# Minibinder changes against ATP synthase subunit delta

Target, ATP synthase subunit delta from Eubacteriales (possibly a single domain): MTNVGREYAIALFEAAYEDGSLDAVREDLTEIRKLLKKEPDYISFLMNPGIPKEERLDSLSEAFEDNVEDLLYSFLAVMATNNHMNEFFTAAKEFEKMYEDYKKISFAVITSAVKLTDEEKRKIVTRLRKVTGKAISPIYKVDESIIGGITVTCDGKFFDGSVVRNLKNIKEVIS

Starting binder, 64 residues: MELSEASYILFGRIYLRLQGDGDDEALEEFLSLSDEDRYEAAREFFEEYVEDNPEFARFFRRRR

Here is the predicted structure of the unmutated complex.
């Protein structure tokens, strides 16, 4: 059985990740969670069928439109429009779980001038694991135009081929 | 109505995730599209949704 709050959380997490606003969205979501926990009557207001939906949505716009990340504001708007604000705390909880799991994994984009062999892939991942101290989720790309043979982007930090081979340099860049 | 590309994509993800129990084919097709095609598909879903939910359009009427 599908958990509605969880589906909202997955959608938000994946969209924020693609947008590059994941950290900002998480920060704003944490503040909204605190605010709504203190004001439980507000969620009841947003879900009250005796109040015209336009008035409920106008209230949400006045409270949040200019105060949170655009993506999170859009998220709240969709929840309110679908009458799913009762799922907000579930969604926030599931998003936080996904965010915490994401922080335990380093994502690496490994770009090479020529296709890497399986053995070369394993060596790169092993070196990255040692340097970062995290599990590595690699993505491999081929770009014949690059200089130096291999480039790596890991957790938003850039490494060239000489940096990957030199563990001292990698430690300095990451720290 | 003005939304960021990311907001349209978010809407499309929510829209498709809430349709149907356990049938992820439409969602998987949406996610497999190029960035441009996915954005366009999301805009189409949004426009259909606004036609059925006109109050939703007001919610995204931003200052500009």
């Amino acid at each position: 059985m599908t958990n509605v709050g969880r589906e909202y959380a997955i959608a938000l997490f994946e969209a924020a990740y693609e947008d590059g606003s994941l950290d900002a969205v998480r920060e704003d979501l944490t503040e909204i969670r605190k605010l709504l926990k203190k004001e439980p009557d507000y969620i009841s207001f947003l879900m009250n069928p005796g109040i015209p939906k336009e008035e409920r949505l106008d209230s949400l716009s006045e409270a949040f439109e200019d105060n949170v990340e655009d993506l999170l504001y859009s998220f709240l708007a969709v929840m309110a429009t679908n009458n799913h604000m009762n799922e907000f705390f579930t969604a926030a909880k599931e998003f936080e779980k996904m965010y915490e799991d994401y922080k335990k994994i380093s994502f690496a984009v490994i770009t090479s001038a020529v296709k890497l062999t399986d053995e070369e892939k394993r060596k790169i991942v092993t070196r990255l694991r040692k340097v970062t101290g995290k599990a590595i989720s690699p993505i491999y790309k081929v770009d014949e135009s690059i200089i130096g043979g291999i480039t790596v982007t890991c957790d938003g930090k850039f490494f060239d081929g000489s940096v990957v081979r030199n563990l001292k340099n990698i430690k300095e860049v990451i720290s | 109505m003005e939304l960021s590309e990311a907001s349209y994509i978010l809407f499309g993800r929510i829209y498709l995730r809430l349709q149907g129990d356990g049938d992820d084919e439409a969602l998987e097709e949406f996610l497999s599209l190029s960035d441009e095609d996915r954005y366009e598909a999301a805009r189409e879903f949004f426009e259909e949704y606004v036609e059925d939910n006109p109050e939703f359009a007001r919610f995204f009427r931003r200052r500009r």

The site is mostly helical. Binder helix 1 lies along the target's Glu7 to Asp19 stretch, where acidic side chains flank a nonpolar patch, and also reaches Leu71 to Val78. Binder helices 3 and 4 meet the target between Lys53 and Ser61 and between Tyr73 and Asn82.

All structures here are models, and all binding outcomes are predicted from them rather than measured. Each mutant is built on and compared with the baseline, the best design up to that point.

## 1. Leu10Val/Arg58Glu

With Leu10Val/Arg58Glu, the binder is predicted to grip the target far worse. The mutant has no reliable docked model. In the baseline, binder Leu10 nestles among the target's Ala11, Leu12, Ala15, Leu71, Ser74 and Phe75, while Arg58 forms salt bridges to target Glu54 and Asp58. Valine has less reach, and glutamate puts negative charge beside those acids, so either change could be costly.

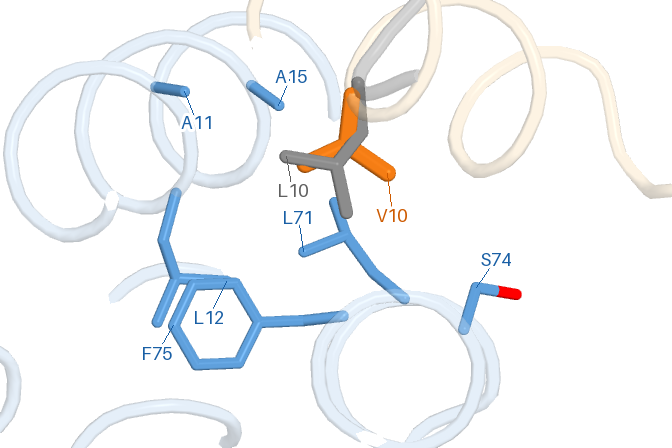
Leu10Val beside target Ala11, Leu12, Ala15, Leu71, Ser74 and Phe75, with the old side chain gray, the new one orange and target residues blue. Throughout, dashed lines are the polar contacts of just the one model drawn; some don't hold up in repeat predictions, and the text doesn't count them.

## 2. Arg38Gln/Tyr49Asn

Arg38Gln/Tyr49Asn modifies helix 3, and predicted affinity falls sharply. The mutant cannot be placed with confidence. Binder Arg38 only grazes target Glu18, whereas Tyr49 rests against target Thr81 and hydrogen-bonds to Asn82. Asparagine is probably too short to do the same, though the two changes are not separated here.

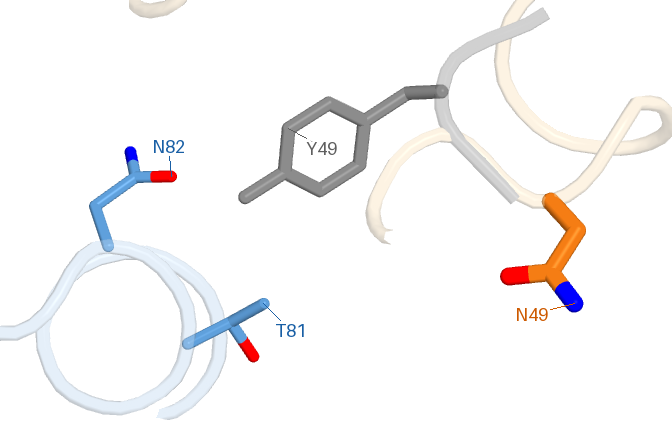
Tyr49Asn near target Thr81 and Asn82, with the mutant laid onto the earlier design's pose.

## 3. Arg13Ser/Glu55Met

The Arg13Ser/Glu55Met mutant underperforms the baseline in prediction. Binder Arg13 lies across target Ala11 and Ala15 and pairs with Glu14 and Glu18; serine keeps only the Ala11 contact. Binder Met55 still touches target Lys53, but lacks the glutamate's salt bridge to it and its contact with Leu57. Losing charge pairs on both helices plausibly explains the drop.

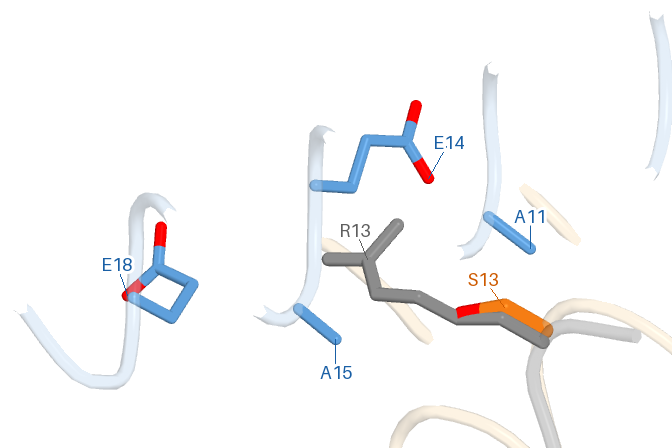
Arg13Ser beside target Ala11, Glu14, Ala15 and Glu18.

## 4. Leu10Val

With Leu10Val alone, the modelled grip is far worse. Again no dependable binding pose emerges, so mutant 1 did not need Arg58Glu to fare badly. Valine is shorter than leucine and less comfortable in a helix. It likely underfills the pocket around target Leu12, Leu71 and Phe75.

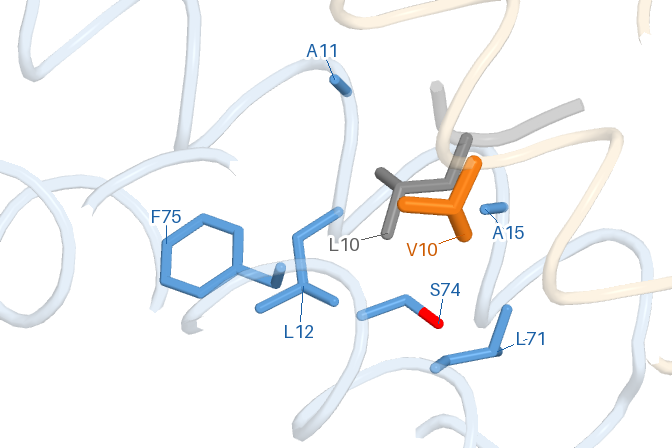
Leu10Val amid target Ala11, Leu12, Ala15, Leu71 and Phe75.

## 5. Tyr49Gln/Phe59Glu

Under Tyr49Gln/Phe59Glu, predicted affinity drops steeply. The mutant's placement is uncertain. In the baseline, binder Phe59 sits against target Leu57, Leu60, Ser61, Tyr73 and Ala77, with a backbone hydrogen bond to Tyr73. A carboxylate should suit this largely nonpolar hollow poorly, but the Tyr49 ring is removed at the same time.

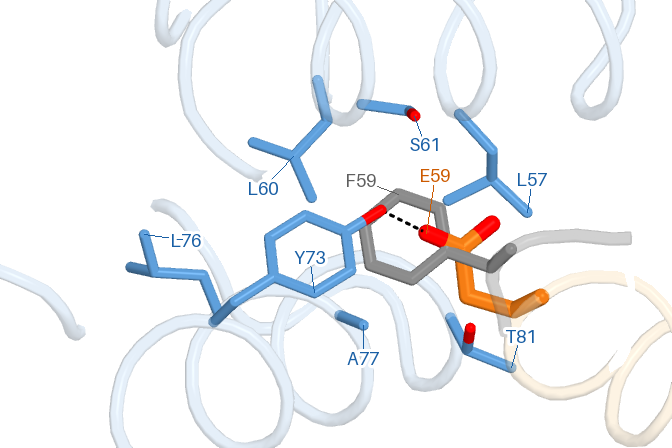
Phe59Glu among target Leu57, Leu60, Ser61, Tyr73 and Ala77.

## 6. Tyr49Asn/Glu55Tyr

Tyr49Asn/Glu55Tyr is predicted to fall far short of the baseline. No convincing complex is obtained. The binder gives up both the tyrosine that meets target Thr81 and Asn82 and the charge that pairs with target Lys53. The share due to each is unknown.

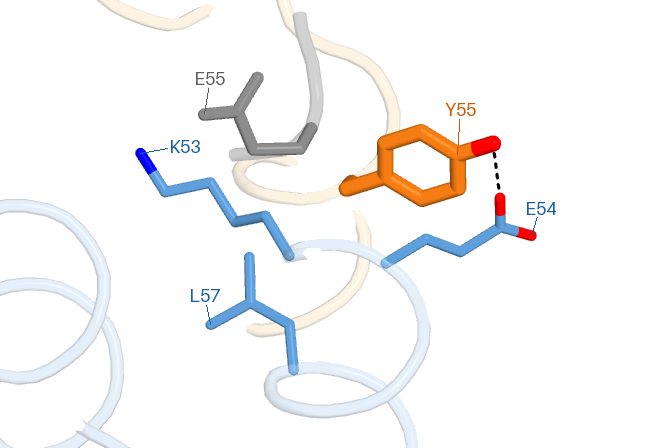
Glu55Tyr near target Lys53, Glu54 and Leu57.

## 7. Leu18Ala/Arg61Lys

With Leu18Ala/Arg61Lys, the expected grip is worse. This mutant also lacks a trustworthy pose. Binder Leu18 leans on target Tyr8, and alanine would cover less of that ring. Arg61 only brushes target Glu65 and lysine retains its charge, so position 18 is the likelier, though unproven, cause.

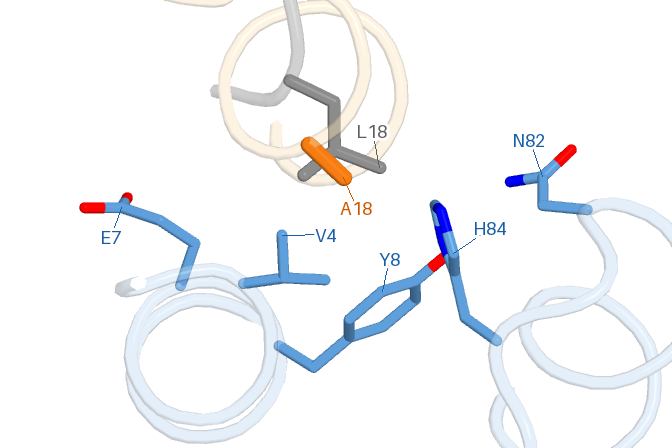
Leu18Ala near target Val4, Glu7, Tyr8, Asn82 and His84.

## 8. Phe11Tyr

Phe11Tyr adds a hydroxyl to the binder, and computed affinity falls sharply. The mutant does not dock reliably. Phe11 makes only marginal contact with target Val78, which hardly explains such a loss. The hydroxyl may be crowded or buried without a partner, perhaps within the binder itself.

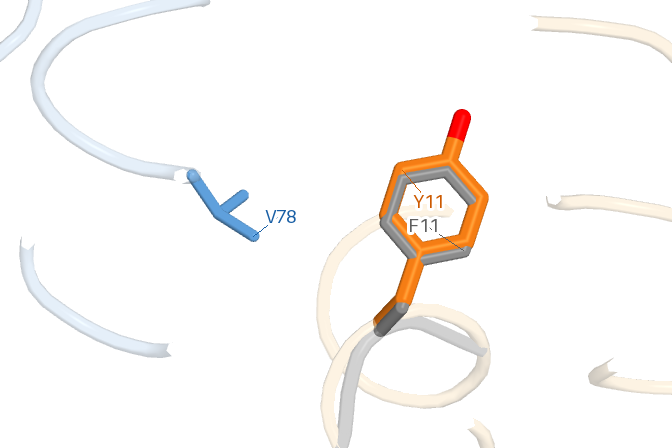
Phe11Tyr beside target Val78.

## 9. Ser7Glu/Leu18Ile

Ser7Glu/Leu18Ile far outperforms the baseline in prediction, and both changes are carried forward. Binder Glu7 keeps the serine's hydrogen bond to target Ser74 and extends to Asp70 and Leu71, despite sharing Asp70's charge. Ile18 maintains the contact with target Tyr8. Elsewhere, binder Gln19 gains a hydrogen bond to target Asn82, and Leu10 loses touch with Ser74. Helix 1 may be better seated, but neither change can be credited alone.

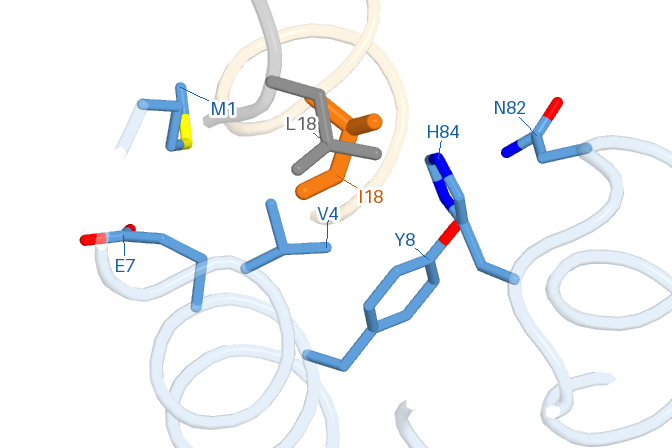
Leu18Ile near target Val4, Glu7, Tyr8, Asn82 and His84.

## 10. Arg13Leu

With Arg13Leu, the binder is predicted to hold the target less well. Leucine preserves the contacts with target Ala11, Glu14 and Ala15 but cannot form the salt bridges to Glu14 and Glu18. Together with the serine in mutant 3, this suggests that the position needs positive charge as well as bulk.

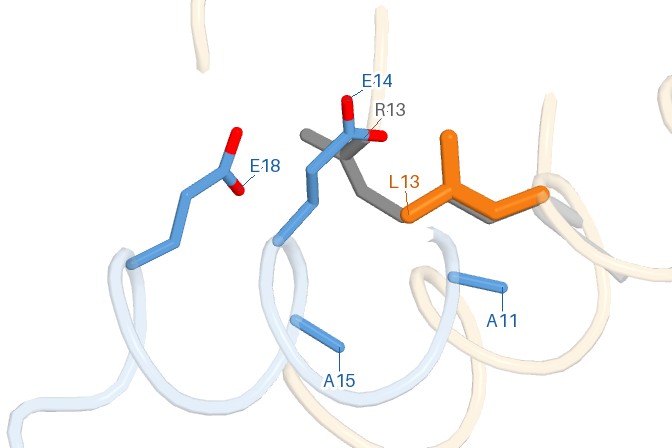
Arg13Leu beside target Ala11, Glu14, Ala15 and Glu18.

## 11. Arg38Lys

Under Arg38Lys, predicted affinity holds about steady, and the baseline stays. Lysine forms a salt bridge with target Glu18, which arginine only skims. However, binder Asp35 now lies near that same acid, and Glu55 trades its packing against target Lys53 and Leu57 for Glu54. These shifts may cancel out.

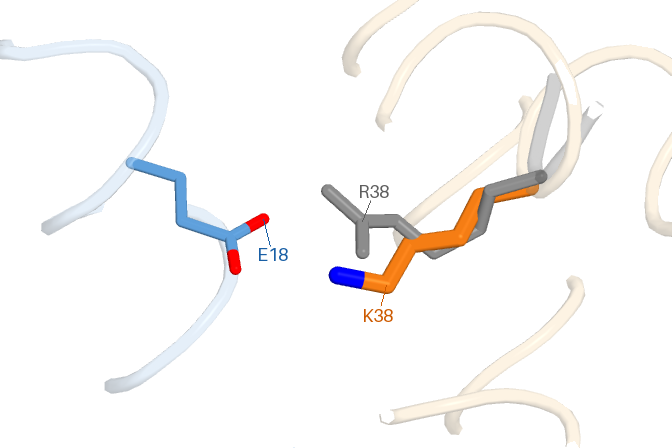
Arg38Lys beside target Glu18.

## 12. Tyr49Gln

Tyr49Gln is predicted to perform far below the baseline. Tyrosine lies against target Thr81 and Asn82 and hydrogen-bonds to the latter, while glutamine makes no lasting target contact. Binder Asn53 also leaves Thr81, and Phe11 leaves Val78. A polar tip apparently cannot replace the ring, consistent with the earlier mutants at this position.

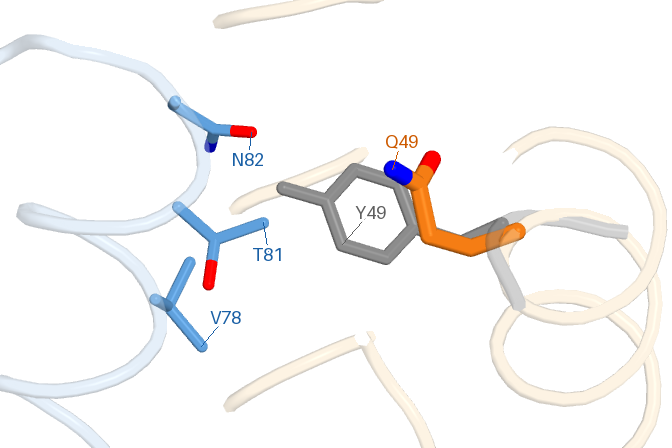
Tyr49Gln near target Val78, Thr81 and Asn82.

## 13. Gln19Ile/Phe56Leu

With Gln19Ile/Phe56Leu, the modelled grip is weaker. Binder Ile19 touches target Asn82 but cannot supply glutamine's hydrogen bond. Phe56 spans target Ala77, Val78 and Thr81, whereas leucine reaches only Thr81. Binder Arg13 also loses its salt bridges to target Glu14 and Glu18. Any of these losses could contribute.

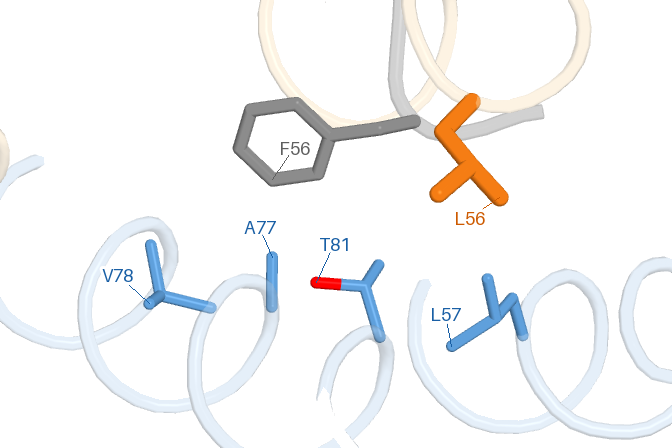
Phe56Leu near target Leu57, Ala77, Val78 and Thr81.

## 14. Arg62Lys

Arg62Lys alters the end of helix 4, and predicted affinity rises, so this mutant becomes the baseline. Arginine makes only glancing contact with target Glu65, and lysine is similarly peripheral to Glu65 and Asp66. Both suit this acidic loop, and the contacts do not explain the gain.

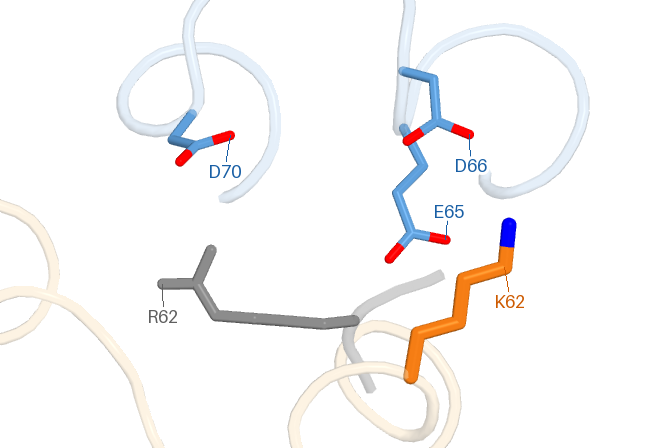
Arg62Lys near target Glu65, Asp66 and Asp70.

## 15. Gln19Ile/Phe56Leu

On the Lys62 baseline, Gln19Ile/Phe56Leu underperforms by a wide predicted margin. Binder Ile19 again touches target Asn82 without a hydrogen bond. Leu56 meets target Lys53 and Thr81 but misses Ala77 and Val78, and binder Arg13 loses its bridge to target Glu14. The pair is thus disfavored in both backgrounds, with the individual effects still unresolved.

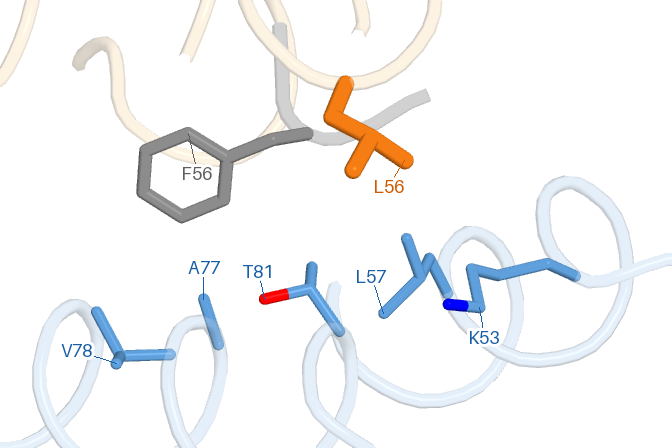
Phe56Leu near target Lys53, Leu57, Ala77, Val78 and Thr81.

## 16. Tyr49Asp/Phe56Gly

With Tyr49Asp/Phe56Gly, the computed grip is far worse. Binder Asp49 has no stable target partner, Gly56 only grazes target Leu57 and Thr81, and binder Asn53 slips off Thr81. Removing both rings strips much of the cover from the target's Ala77 to Asn82 stretch. Glycine may also loosen helix 4.

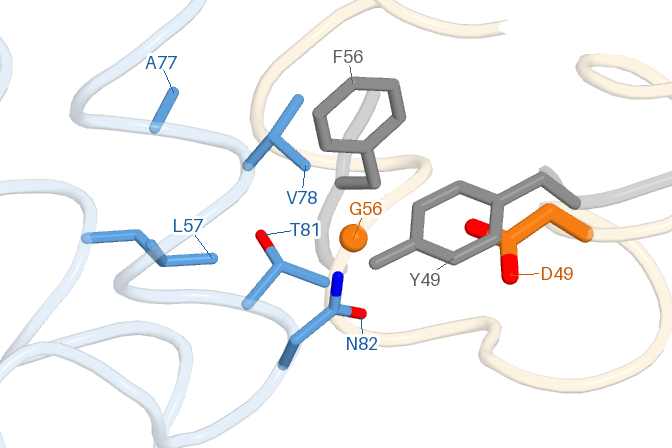
Tyr49Asp/Phe56Gly near target Leu57, Ala77, Val78, Thr81 and Asn82.

## 17. Phe11Ile

Under Phe11Ile, expected affinity drops steeply. In this baseline, binder Phe11 rests on target Val78, which isoleucine scarcely reaches. Binder Tyr49 and Asn53 also lose contact with target Thr81, and Phe59 stops packing against Tyr73. Taken with Phe11Tyr, this suggests a closely fitted ring that helps position the binder's other contacts.

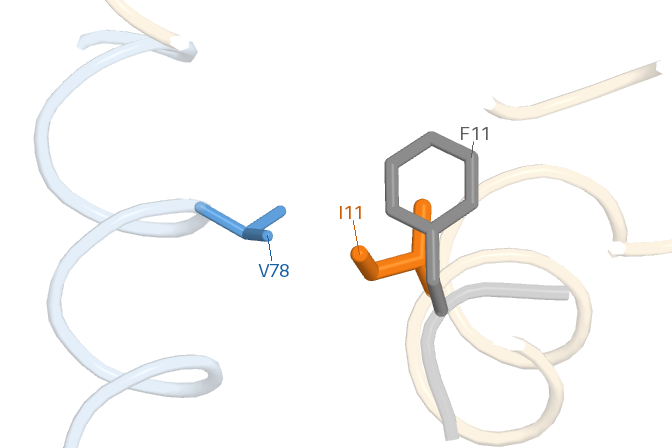
Phe11Ile beside target Val78.

## 18. Glu55Asp/Phe56Tyr

Glu55Asp/Phe56Tyr is predicted to trail the baseline by far. The shorter binder Asp55 loses contact with target Leu57 and the salt bridge to Lys53. Tyr56 hydrogen-bonds to Lys53 and touches Leu57 and Thr81, but leaves Ala77 and Val78. Binder Phe59 shifts from target Leu60 toward Glu54 and Asp58. The new hydrogen bond apparently does not make up for these losses.

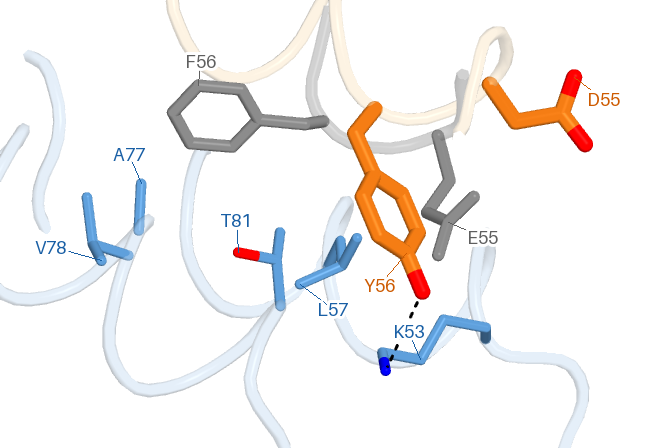
Glu55Asp/Phe56Tyr near target Lys53, Leu57, Ala77, Val78 and Thr81.

## The resulting design

The best design overall is mutant 14, carrying Ser7Glu/Leu18Ile/Arg62Lys. It is predicted to bind far better than the starting binder, and its interface is modelled with confidence.

Final sequence: MELSEAEYILFGRIYLRIQGDGDDEALEEFLSLSDEDRYEAAREFFEEYVEDNPEFARFFRKRR

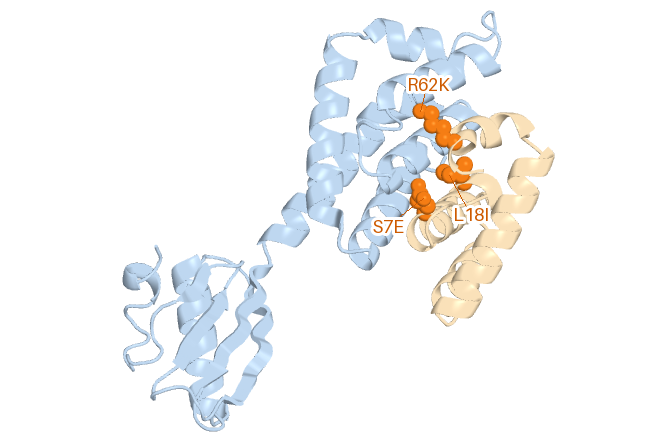
The whole final complex, with the target pale blue, the binder pale orange and the side chains that differ from the start as orange spheres.

## What this target wants

The predictions favor well-fitted nonpolar and aromatic side chains at the center of the interface. Single changes give the clearest support to binder Leu10 in the pocket at target Leu12, Leu71 and Phe75, to Phe11 by target Val78, and to Tyr49 at target Thr81 and Asn82. Paired changes also point, less firmly, to binder Phe56 over target Ala77 and Val78, and Phe59 against target Leu57, Leu60 and Tyr73.

Around this center, the models favor long polar side chains with suitable partners, most clearly binder Arg13 facing target Glu14 and Glu18. Binder Glu55 at target Lys53 and Gln19 at target Asn82 appear worth keeping, though neither is changed alone. Binder Glu7 and Ile18 are favored as a pair, lysine is preferred to arginine at 62, and either serves at 38.

The predictions argue against shrinking the central side chains, replacing their rings with polar or acidic groups, or removing the charge at position 13. Even conservative swaps such as Leu10Val and Phe11Tyr carry a large predicted cost.